Edits to a minibinder against a rhodanese-like protein from Bacillales

The binder covers a helical surface of the target, a rhodanese-like domain-containing protein from Bacillales. Exposed aromatic and aliphatic side chains on this surface lie among basic and polar ones. The binder is a 79-residue design with three helices. All structures and outcomes here are computed, and statements about binding describe predicted interface quality that no experiment has tested.

Target sequence: MATLYILFTMALMWTIYQVWPVRYLSCLKMNLRDSINKLPPSIKFLDVRDVTEFDRTHIPDSINISLGRLPFLWHKELSPGDEVMILADSCFKSRKAARILQRKGFRKLYTVHGPVLDHL

Starting binder: GPIIRRIIREAIIELIRGKLRIIRRARRRRFRSREEREEFLMEETLAVRRRVRRRIRRLRRYSPLYFFLANFVDDFLLV

Predicted starting complex, target first:
């Protein structure tokens, strides 16, 4: 009885975690093709797509770290004080990347509406 | 149904077994640097992820269930 209750509680907490808003993530309504010059020059563009999609086309000078590798490799290219624009092929993946970075101490996270391909 | 329950059970078993294997191998192996250790962990974690996601691939037809399970697998492997 107690074991089953603990498992249910853990599953509920995990589910709540999944829907919890990413506090430091801002979604900007802009087209990067037209408005990239309006962003701070120090902002880092992080593309969390697979390397094959990144190699086909990407924003110049952007950093590619796939979503599955991000928890392990973020520190090679990023520091928690950086402003990071997250580029992904879906809103869900952008939120997931933001959550990973927020857990690592990042506080200045941004994304744009729509898949990154719409901005290329 | 009983087929879906079997797929989930087998996926969870493989997930747990895979995670434990990574932990044991990481404790037994000597690494030259922190970077080598992190690369080993990344490679092994992604391998387990691929195997588990392959097992639940048939559940894609039941999209909400697949979405939930795939996210649970990813989060479990990162913890």
């Amino acid at each position: 009885m107690a074991t089953l209750y603990i498992l249910f509680t853990m599953a509920l907490m995990w589910t709540i975690y999944q829907v919890w808003p990413v506090r430091y993530l801002s979604c900007l309504k802009m087209n990067l093709r037209d408005s990239i010059n309006k962003l701070p020059p120090s902002i880092k563009f992080l593309d969390v797509r697979d390397v094959t999609e990144f190699d086909r086309t990407h924003i110049p000078d952007s950093i590619n770290i796939s979503l599955g590798r991000l928890p392990f490799l973020w520190h090679k290219e990023l520091s928690p004080g950086d402003e990071v624009m997250i580029l992904a092929d879906s809103c869900f993946k952008s939120r997931k990347a933001a959550r990973i970075l927020q857990r690592k101490g990042f506080r200045k996270l941004y994304t744009v509406h729509g898949p990154v391909l719409d901005h290329l | 149904g009983p087929i879906i329950r079997r797929i989930i059970r087998e996926a969870i078993i493989e997930l747990i077994r895979g995670k434990l294997r990574i932990i044991r191998r990481a404790r037994r192996r000597r690494f030259r640097s922190r970077e080598e250790r992190e690369e080993f962990l990344m490679e092994e974690t992604l391998a387990v992820r691929r195997r588990v996601r392959r097992r639940i691939r048939r559940l894609r037809r039941y999209s909400p269930l697949y979405f939930f399970l795939a996210n649970f697998v990813d989060d479990f492997l990162l913890v």

At the start, helix 2 of the binder lies against target Arg69, Phe72 and Leu73, while helix 3 meets target Trp14, Gln18, Pro71, Phe92 and Lys96. Each mutant is built on and compared with the parent, meaning the best design up to that point. Edits always refer to binder positions.

The mutant carrying M42I and D75Q is predicted to bind worse than the starting design. In the parent, Met42 on helix 2 packs against target Arg69, Phe72 and Leu73, and Asp75 on helix 3 rests on target Trp14, hydrogen bonding to it and to Gln18. The mutant cannot be placed reliably on the target. Isoleucine has less reach than methionine and glutamine lacks aspartate's charge, so either edit could be responsible.

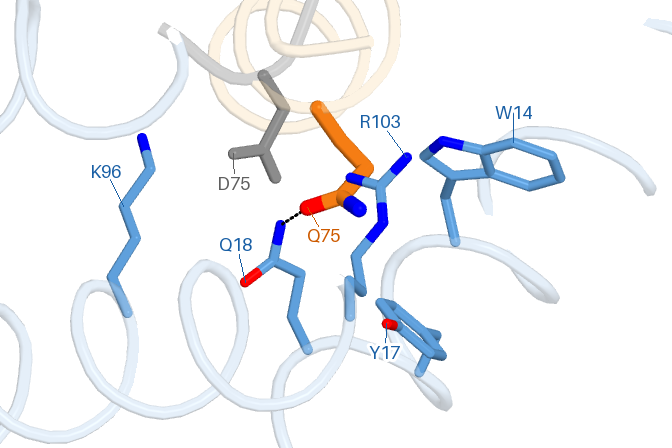
D75Q near target Trp14, Gln18 and Lys96, with the old side chain in gray, the new one in orange and target residues in blue. These views use one predicted model apiece and draw its polar contacts as dashes; only those that persist from model to model count as bonds in the text.

F68V with N71V also ranks lower, and its binding mode is uncertain. Both original helix 3 residues lie against target Trp14, and Asn71 also touches target Phe92 and hydrogen bonds to Lys96. Valine offers neither a broad ring nor a polar group, and probably covers this patch less well.

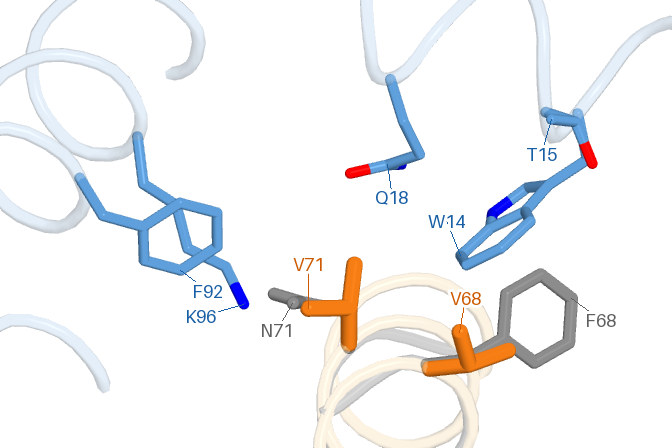
N71V and F68V, overlaid on the parent's pose, near target Trp14, Phe92 and Lys96.

Combining E38S with N71W leaves the ranking about the same. Glu38 on helix 2 only grazes target Phe72 and His75, so serine may give up little. Tryptophan cannot reproduce the amide of Asn71, though it might offer packing near target Trp14 and Phe92. With no dependable pose for the mutant this remains a guess, and the parent stays.

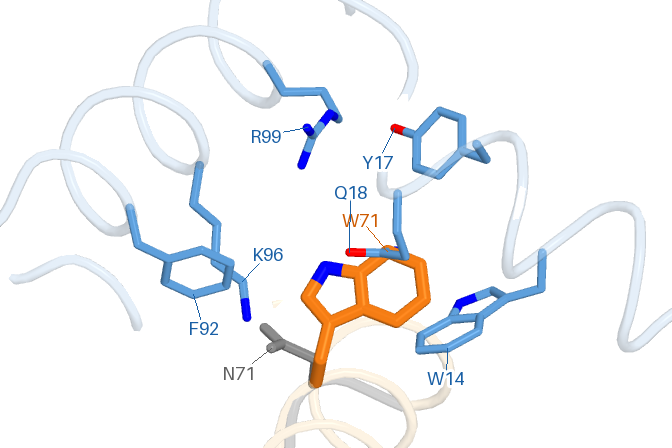
N71W, overlaid on the parent's pose, near target Trp14, Phe92 and Lys96.

The pair E38Q and L46I makes no appreciable difference to predicted binding. Gln38 remains peripheral, brushing target Pro71 and Phe72, and Ile46 on helix 2 packs against target Arg69 as leucine does. Binder Leu41 gains contact with target Phe72, but these conservative edits bring no net benefit and are not kept.

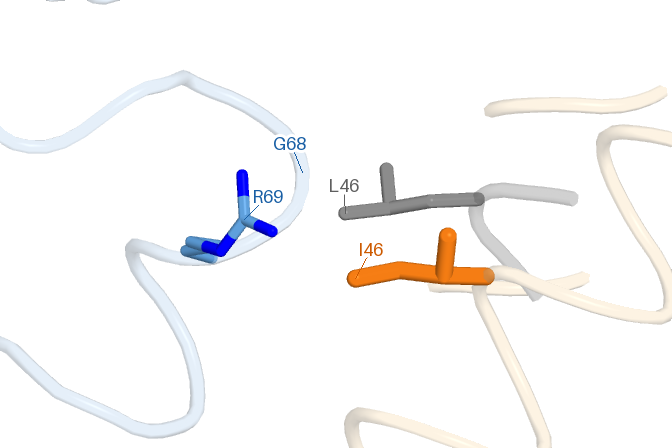
L46I beside target Gly68 and Arg69.

Together, L46P and F67M are predicted to impair binding. The parent sets Leu46 against target Arg69 and Phe67 against target Phe92, whereas the mutant has no well-defined position. Proline lacks a backbone hydrogen bond donor and may distort helix 2, while methionine removes an aromatic pairing from helix 3. The two effects cannot be separated.

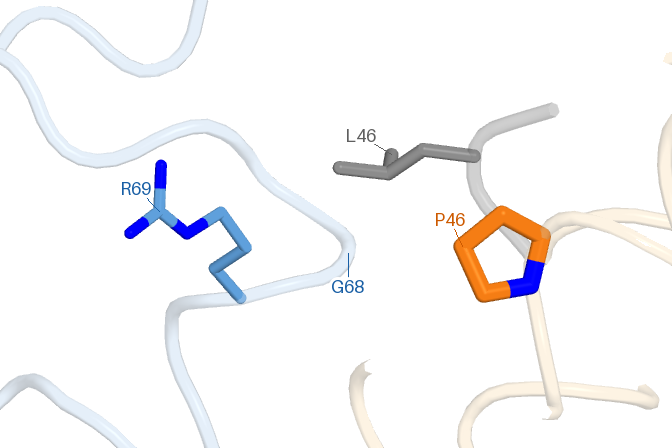
L46P beside target Gly68 and Arg69.

A mutant with D74L and D75I is inferior by the score. These neighboring aspartates supply much of the polar contact of helix 3: Asp74 forms a salt bridge with target Lys96, and Asp75 hydrogen bonds to target Trp14 and Gln18. Aliphatic side chains can do neither, which may explain why the mutant finds no reliable pose.

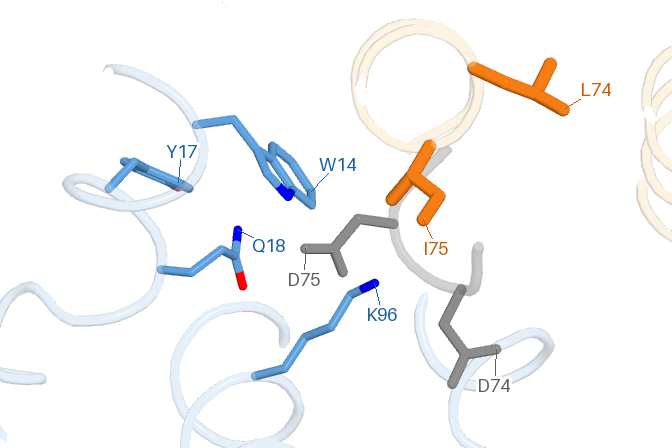
D75I and D74L near target Trp14, Gln18 and Lys96.

V52I with D74Y ranks lower, again without a trustworthy pose. Val52 on helix 2 has no consistent contact with the target, while the tyrosine removes the charge that pairs with target Lys96. Loss of that salt bridge is the more obvious explanation, although an indirect effect of Ile52 is possible.

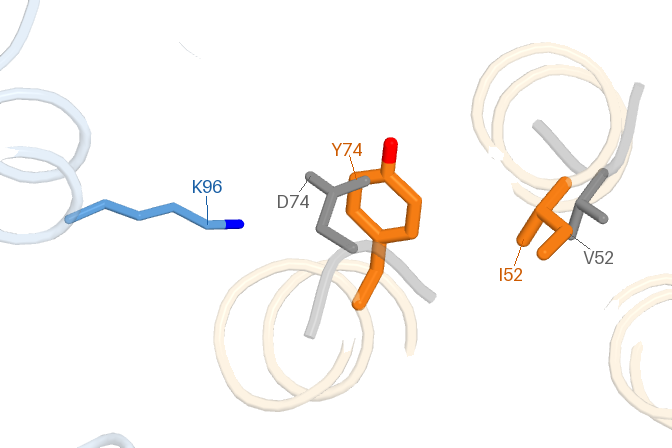
D74Y and V52I, overlaid on the parent's pose, with target Lys96.

The single edit T45V is predicted to improve binding. Position 45 on helix 2 packs against target Phe72 both before and after. Valine has nearly the shape of threonine but carries a methyl in place of the hydroxyl, so the gain probably comes from presenting a wholly nonpolar surface to the ring. This mutant becomes the parent.

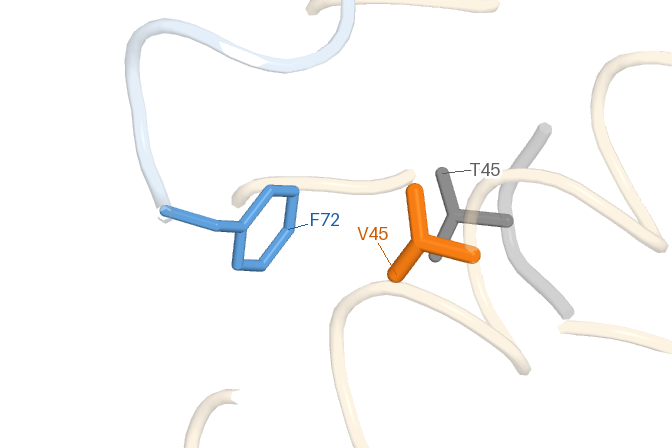
T45V beside target Phe72.

At the same position, V45S is predicted to bind worse. Where valine rests on target Phe72, serine is smaller and polar, and the complex is no longer modelled with confidence. Taken with the threonine comparison, this suggests that the site favors nonpolar bulk. Val45 stays.

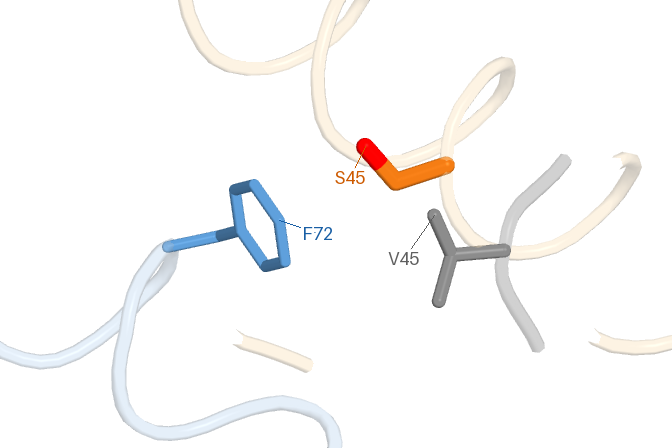
V45S beside target Phe72.

The mutant with N71H and L78V ranks below the parent. Asn71 now hydrogen bonds to both Gln18 and Lys96 of the target while packing against Trp14 and Phe92, and Leu78, near the end of helix 3, covers target Pro71 and Phe72. Histidine may fit the polar partners less well, and valine is shorter than leucine. The mutant's placement is too uncertain to show which matters.

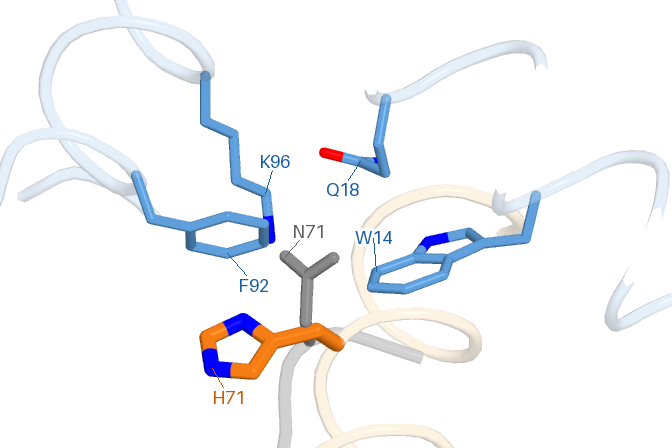
N71H among target Trp14, Gln18, Phe92 and Lys96.

Pairing L46F with L78V gives a mutant that is superior by the score. Phe46 keeps the contact with target Arg69 and extends it to Gly68, where the absence of a side chain plausibly leaves room for a ring. Val78 still packs against target Pro71 and Phe72. The added contact points to Phe46, though neither edit is tested alone, and the tolerance of Val78 here casts suspicion on His71 in the previous mutant. Both L46F and L78V are carried forward.

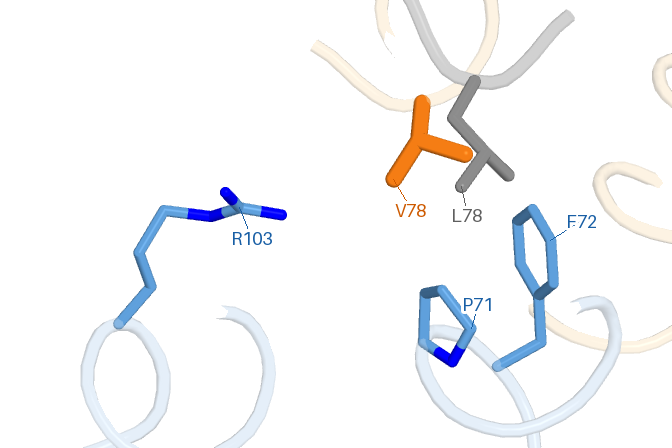
L78V near target Pro71, Phe72 and Arg103.

E38D and F67Y together are predicted to weaken binding. Glu38, which in this parent packs against target His75, gives way to an aspartate that hydrogen bonds to it. Tyr67, however, fails to hold the contact that phenylalanine makes with target Phe92. The lost aromatic packing may outweigh the new hydrogen bond, although the shorter side chain at position 38 could also contribute.

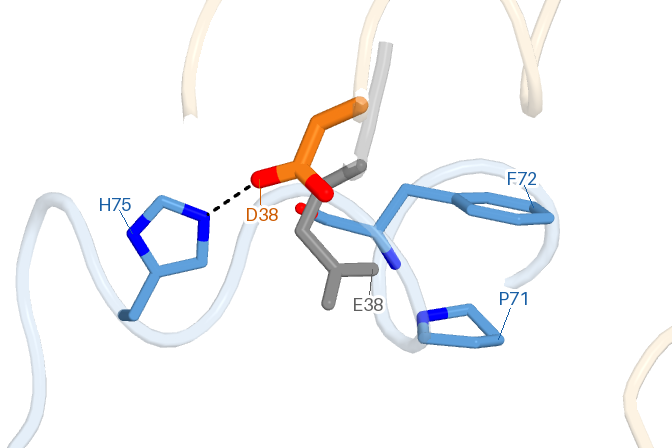
E38D near target Pro71, Phe72 and His75.

With F72L and D74E, the design ranks lower. Binder Phe72 on helix 3 spans target Met10 and Trp14, but leucine retains only Trp14. Position 74 makes only marginal contact with target Lys96 in this parent, and glutamate does no more. The reduced coverage at position 72 is therefore the likelier cause.

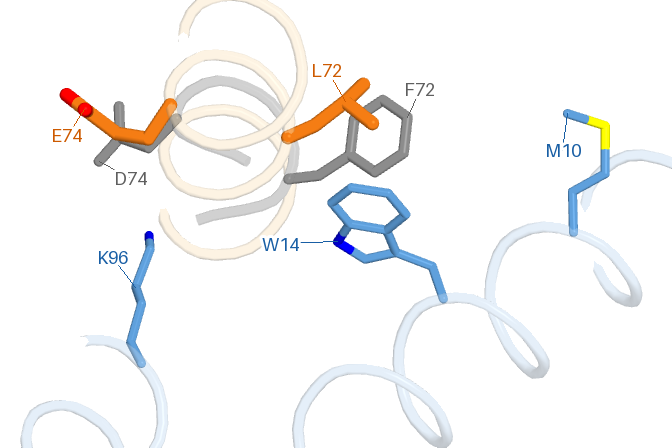
F72L and D74E with target Met10, Trp14 and Lys96.

L41M with F72Y scores about level with the parent. Met41 on helix 2 packs against target Phe72 just as leucine does, and binder Tyr72 still spans target Met10 and Trp14. Keeping a nonpolar chain at one site and a ring at the other appears sufficient to preserve these contacts. Neither edit is adopted.

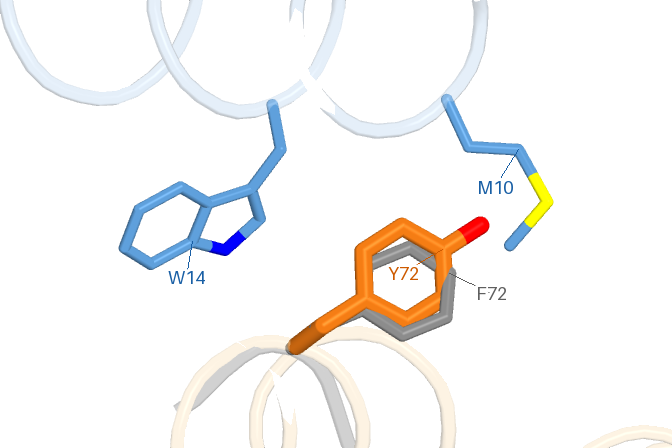
F72Y beside target Met10 and Trp14.

Predicted binding is essentially unchanged by R5H and D74E. His5 on helix 1 loses the contact of arginine with target Thr3, and Glu74 stays at the fringe of target Lys96. Both positions seem to contribute little in this parent, which is retained. The result also supports the inference that F72L caused the earlier decline alongside D74E.

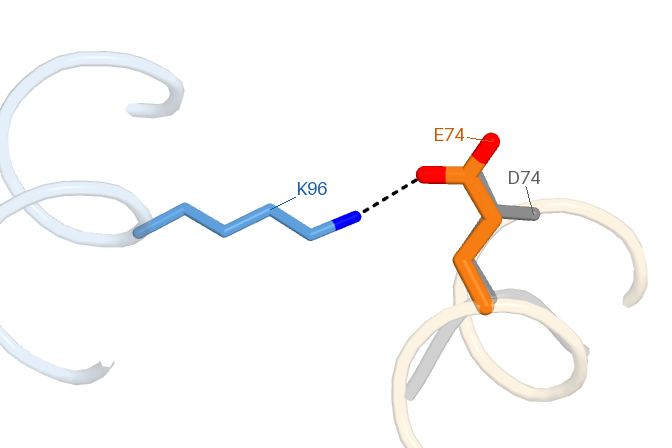
D74E near target Lys96.

The mutant carrying R34F and S63P ranks higher. Arg34 on helix 2 only skims target Trp74, whereas phenylalanine packs against the neighboring His75, adding an aromatic contact at the edge of the site. Position 63, at the start of helix 3, has no lasting target contact as either serine or proline. Proline is often accommodated in the first turn of a helix and could help indirectly, so the credit cannot be assigned. Both edits enter the parent.

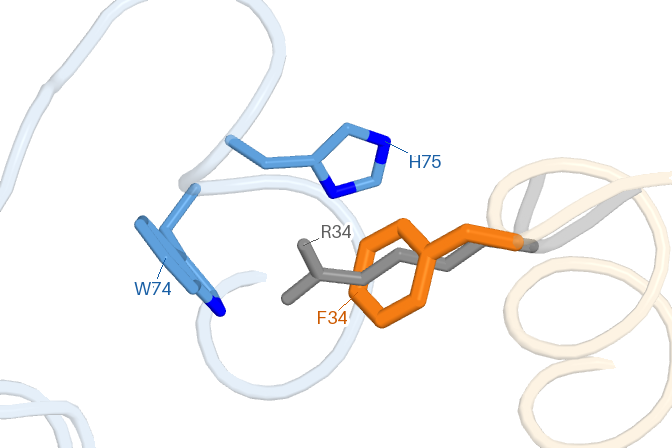
R34F near target Trp74 and His75.

On its own, E38Q has no clear effect on the ranking. Glutamine packs against target His75 as glutamate does, and binder Glu35 gains a hydrogen bond to that histidine. The charge at position 38 thus appears dispensable, but with no overall gain the parent keeps Glu38.

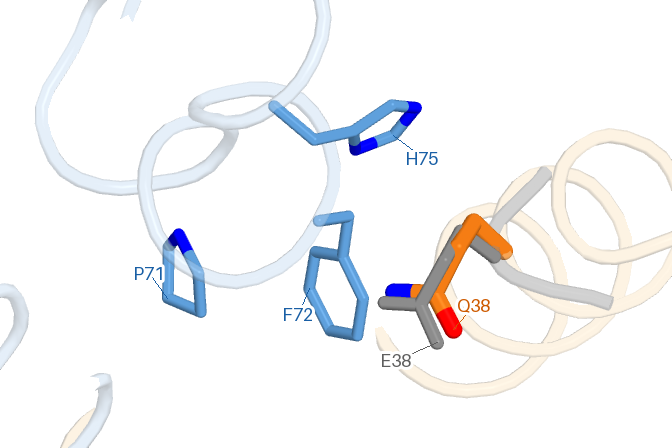
E38Q near target Pro71, Phe72 and His75.

R5L with L15A, both on helix 1, is predicted to bind better. Arg5 has no steady partner in this parent, while leucine packs against target Leu4, and binder Ile8 gains contact with target Leu7. Position 15 makes no regular target contact before or after. A nonpolar face plausibly suits these target leucines, although Ala15 may also alter how the helix sits. The pair is carried forward.

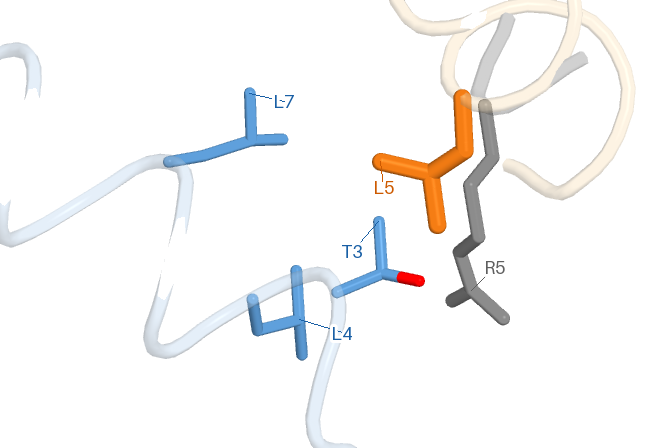
R5L near target Thr3, Leu4 and Leu7.

The mutant with L41R and F72R is predicted to bind far worse and has no credible pose. In the parent, Leu41 rests on target Phe72, and binder Phe72 covers target Met10 and Trp14. Placing positive charges at both nonpolar contacts probably disrupts packing and carries a cost for shedding water. Both edits are rejected.

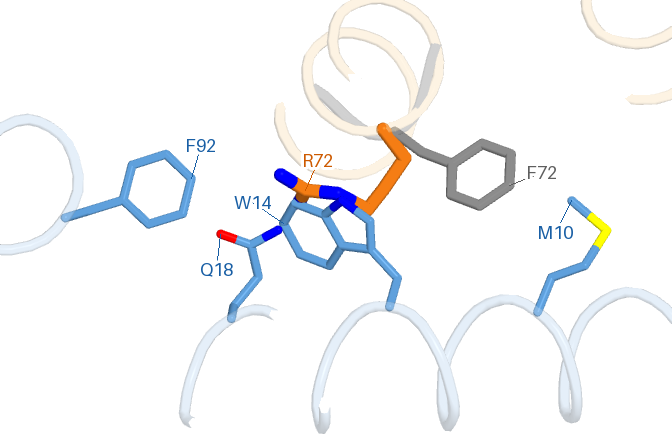
F72R, overlaid on the parent's pose, near target Met10, Trp14, Gln18 and Phe92.

The best design overall carries R5L, L15A, R34F, T45V, L46F, S63P and L78V. It ranks far above the starting binder, and its interface is predicted with confidence.

Final binder: GPIILRIIREAIIEAIRGKLRIIRRARRRRFRSFEEREEFLMEEVFAVRRRVRRRIRRLRRYPPLYFFLANFVDDFLVV

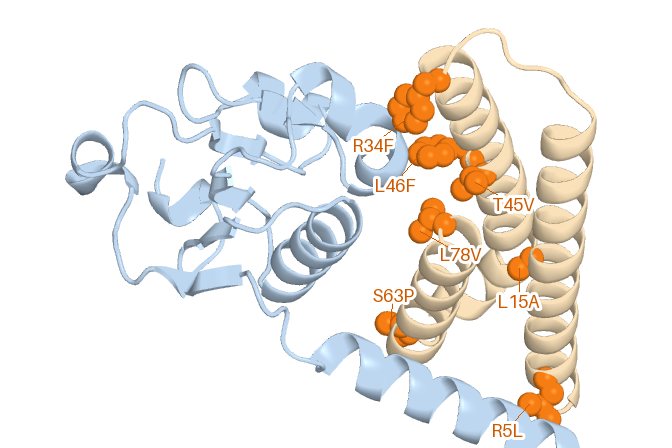
The whole final complex, with the target in pale blue, the binder in pale orange and side chains that differ from the start as orange spheres.

The predictions favor broad nonpolar coverage of this target. Binder Leu41, Met42, Val45 and Val78 gather around target Phe72, and the clearest evidence is at position 45, where valine outranks threonine and serine. Helix 2 extends this surface with Phe46 against target Gly68 and Arg69, and Phe34 against His75. On helix 3, aromatic side chains are favored, with Phe67 on target Phe92, Phe68 on Ala11 and Trp14, and binder Phe72 across Met10 and Trp14, where tyrosine also serves. Helix 1 adds aliphatic Leu5, Ile8 and Ile12 against target Leu4, Leu7 and Met10.

The favored design also keeps some polar residues. Binder Asp75 hydrogen bonds to target Trp14 and Gln18 and now forms a salt bridge with Lys96, binder Glu39 pairs with target Lys76, and Asn71 sits between target Trp14 and Phe92, with no tested replacement bringing a gain. Position 38 tolerates glutamine and position 74 glutamate. The predictions disfavor serine at position 45 and, on the evidence of paired edits only, arginine at 41 and 72, proline within helix 2, smaller side chains in place of the helix 3 rings, tyrosine at 67, and loss of the acidic groups at 74 and 75.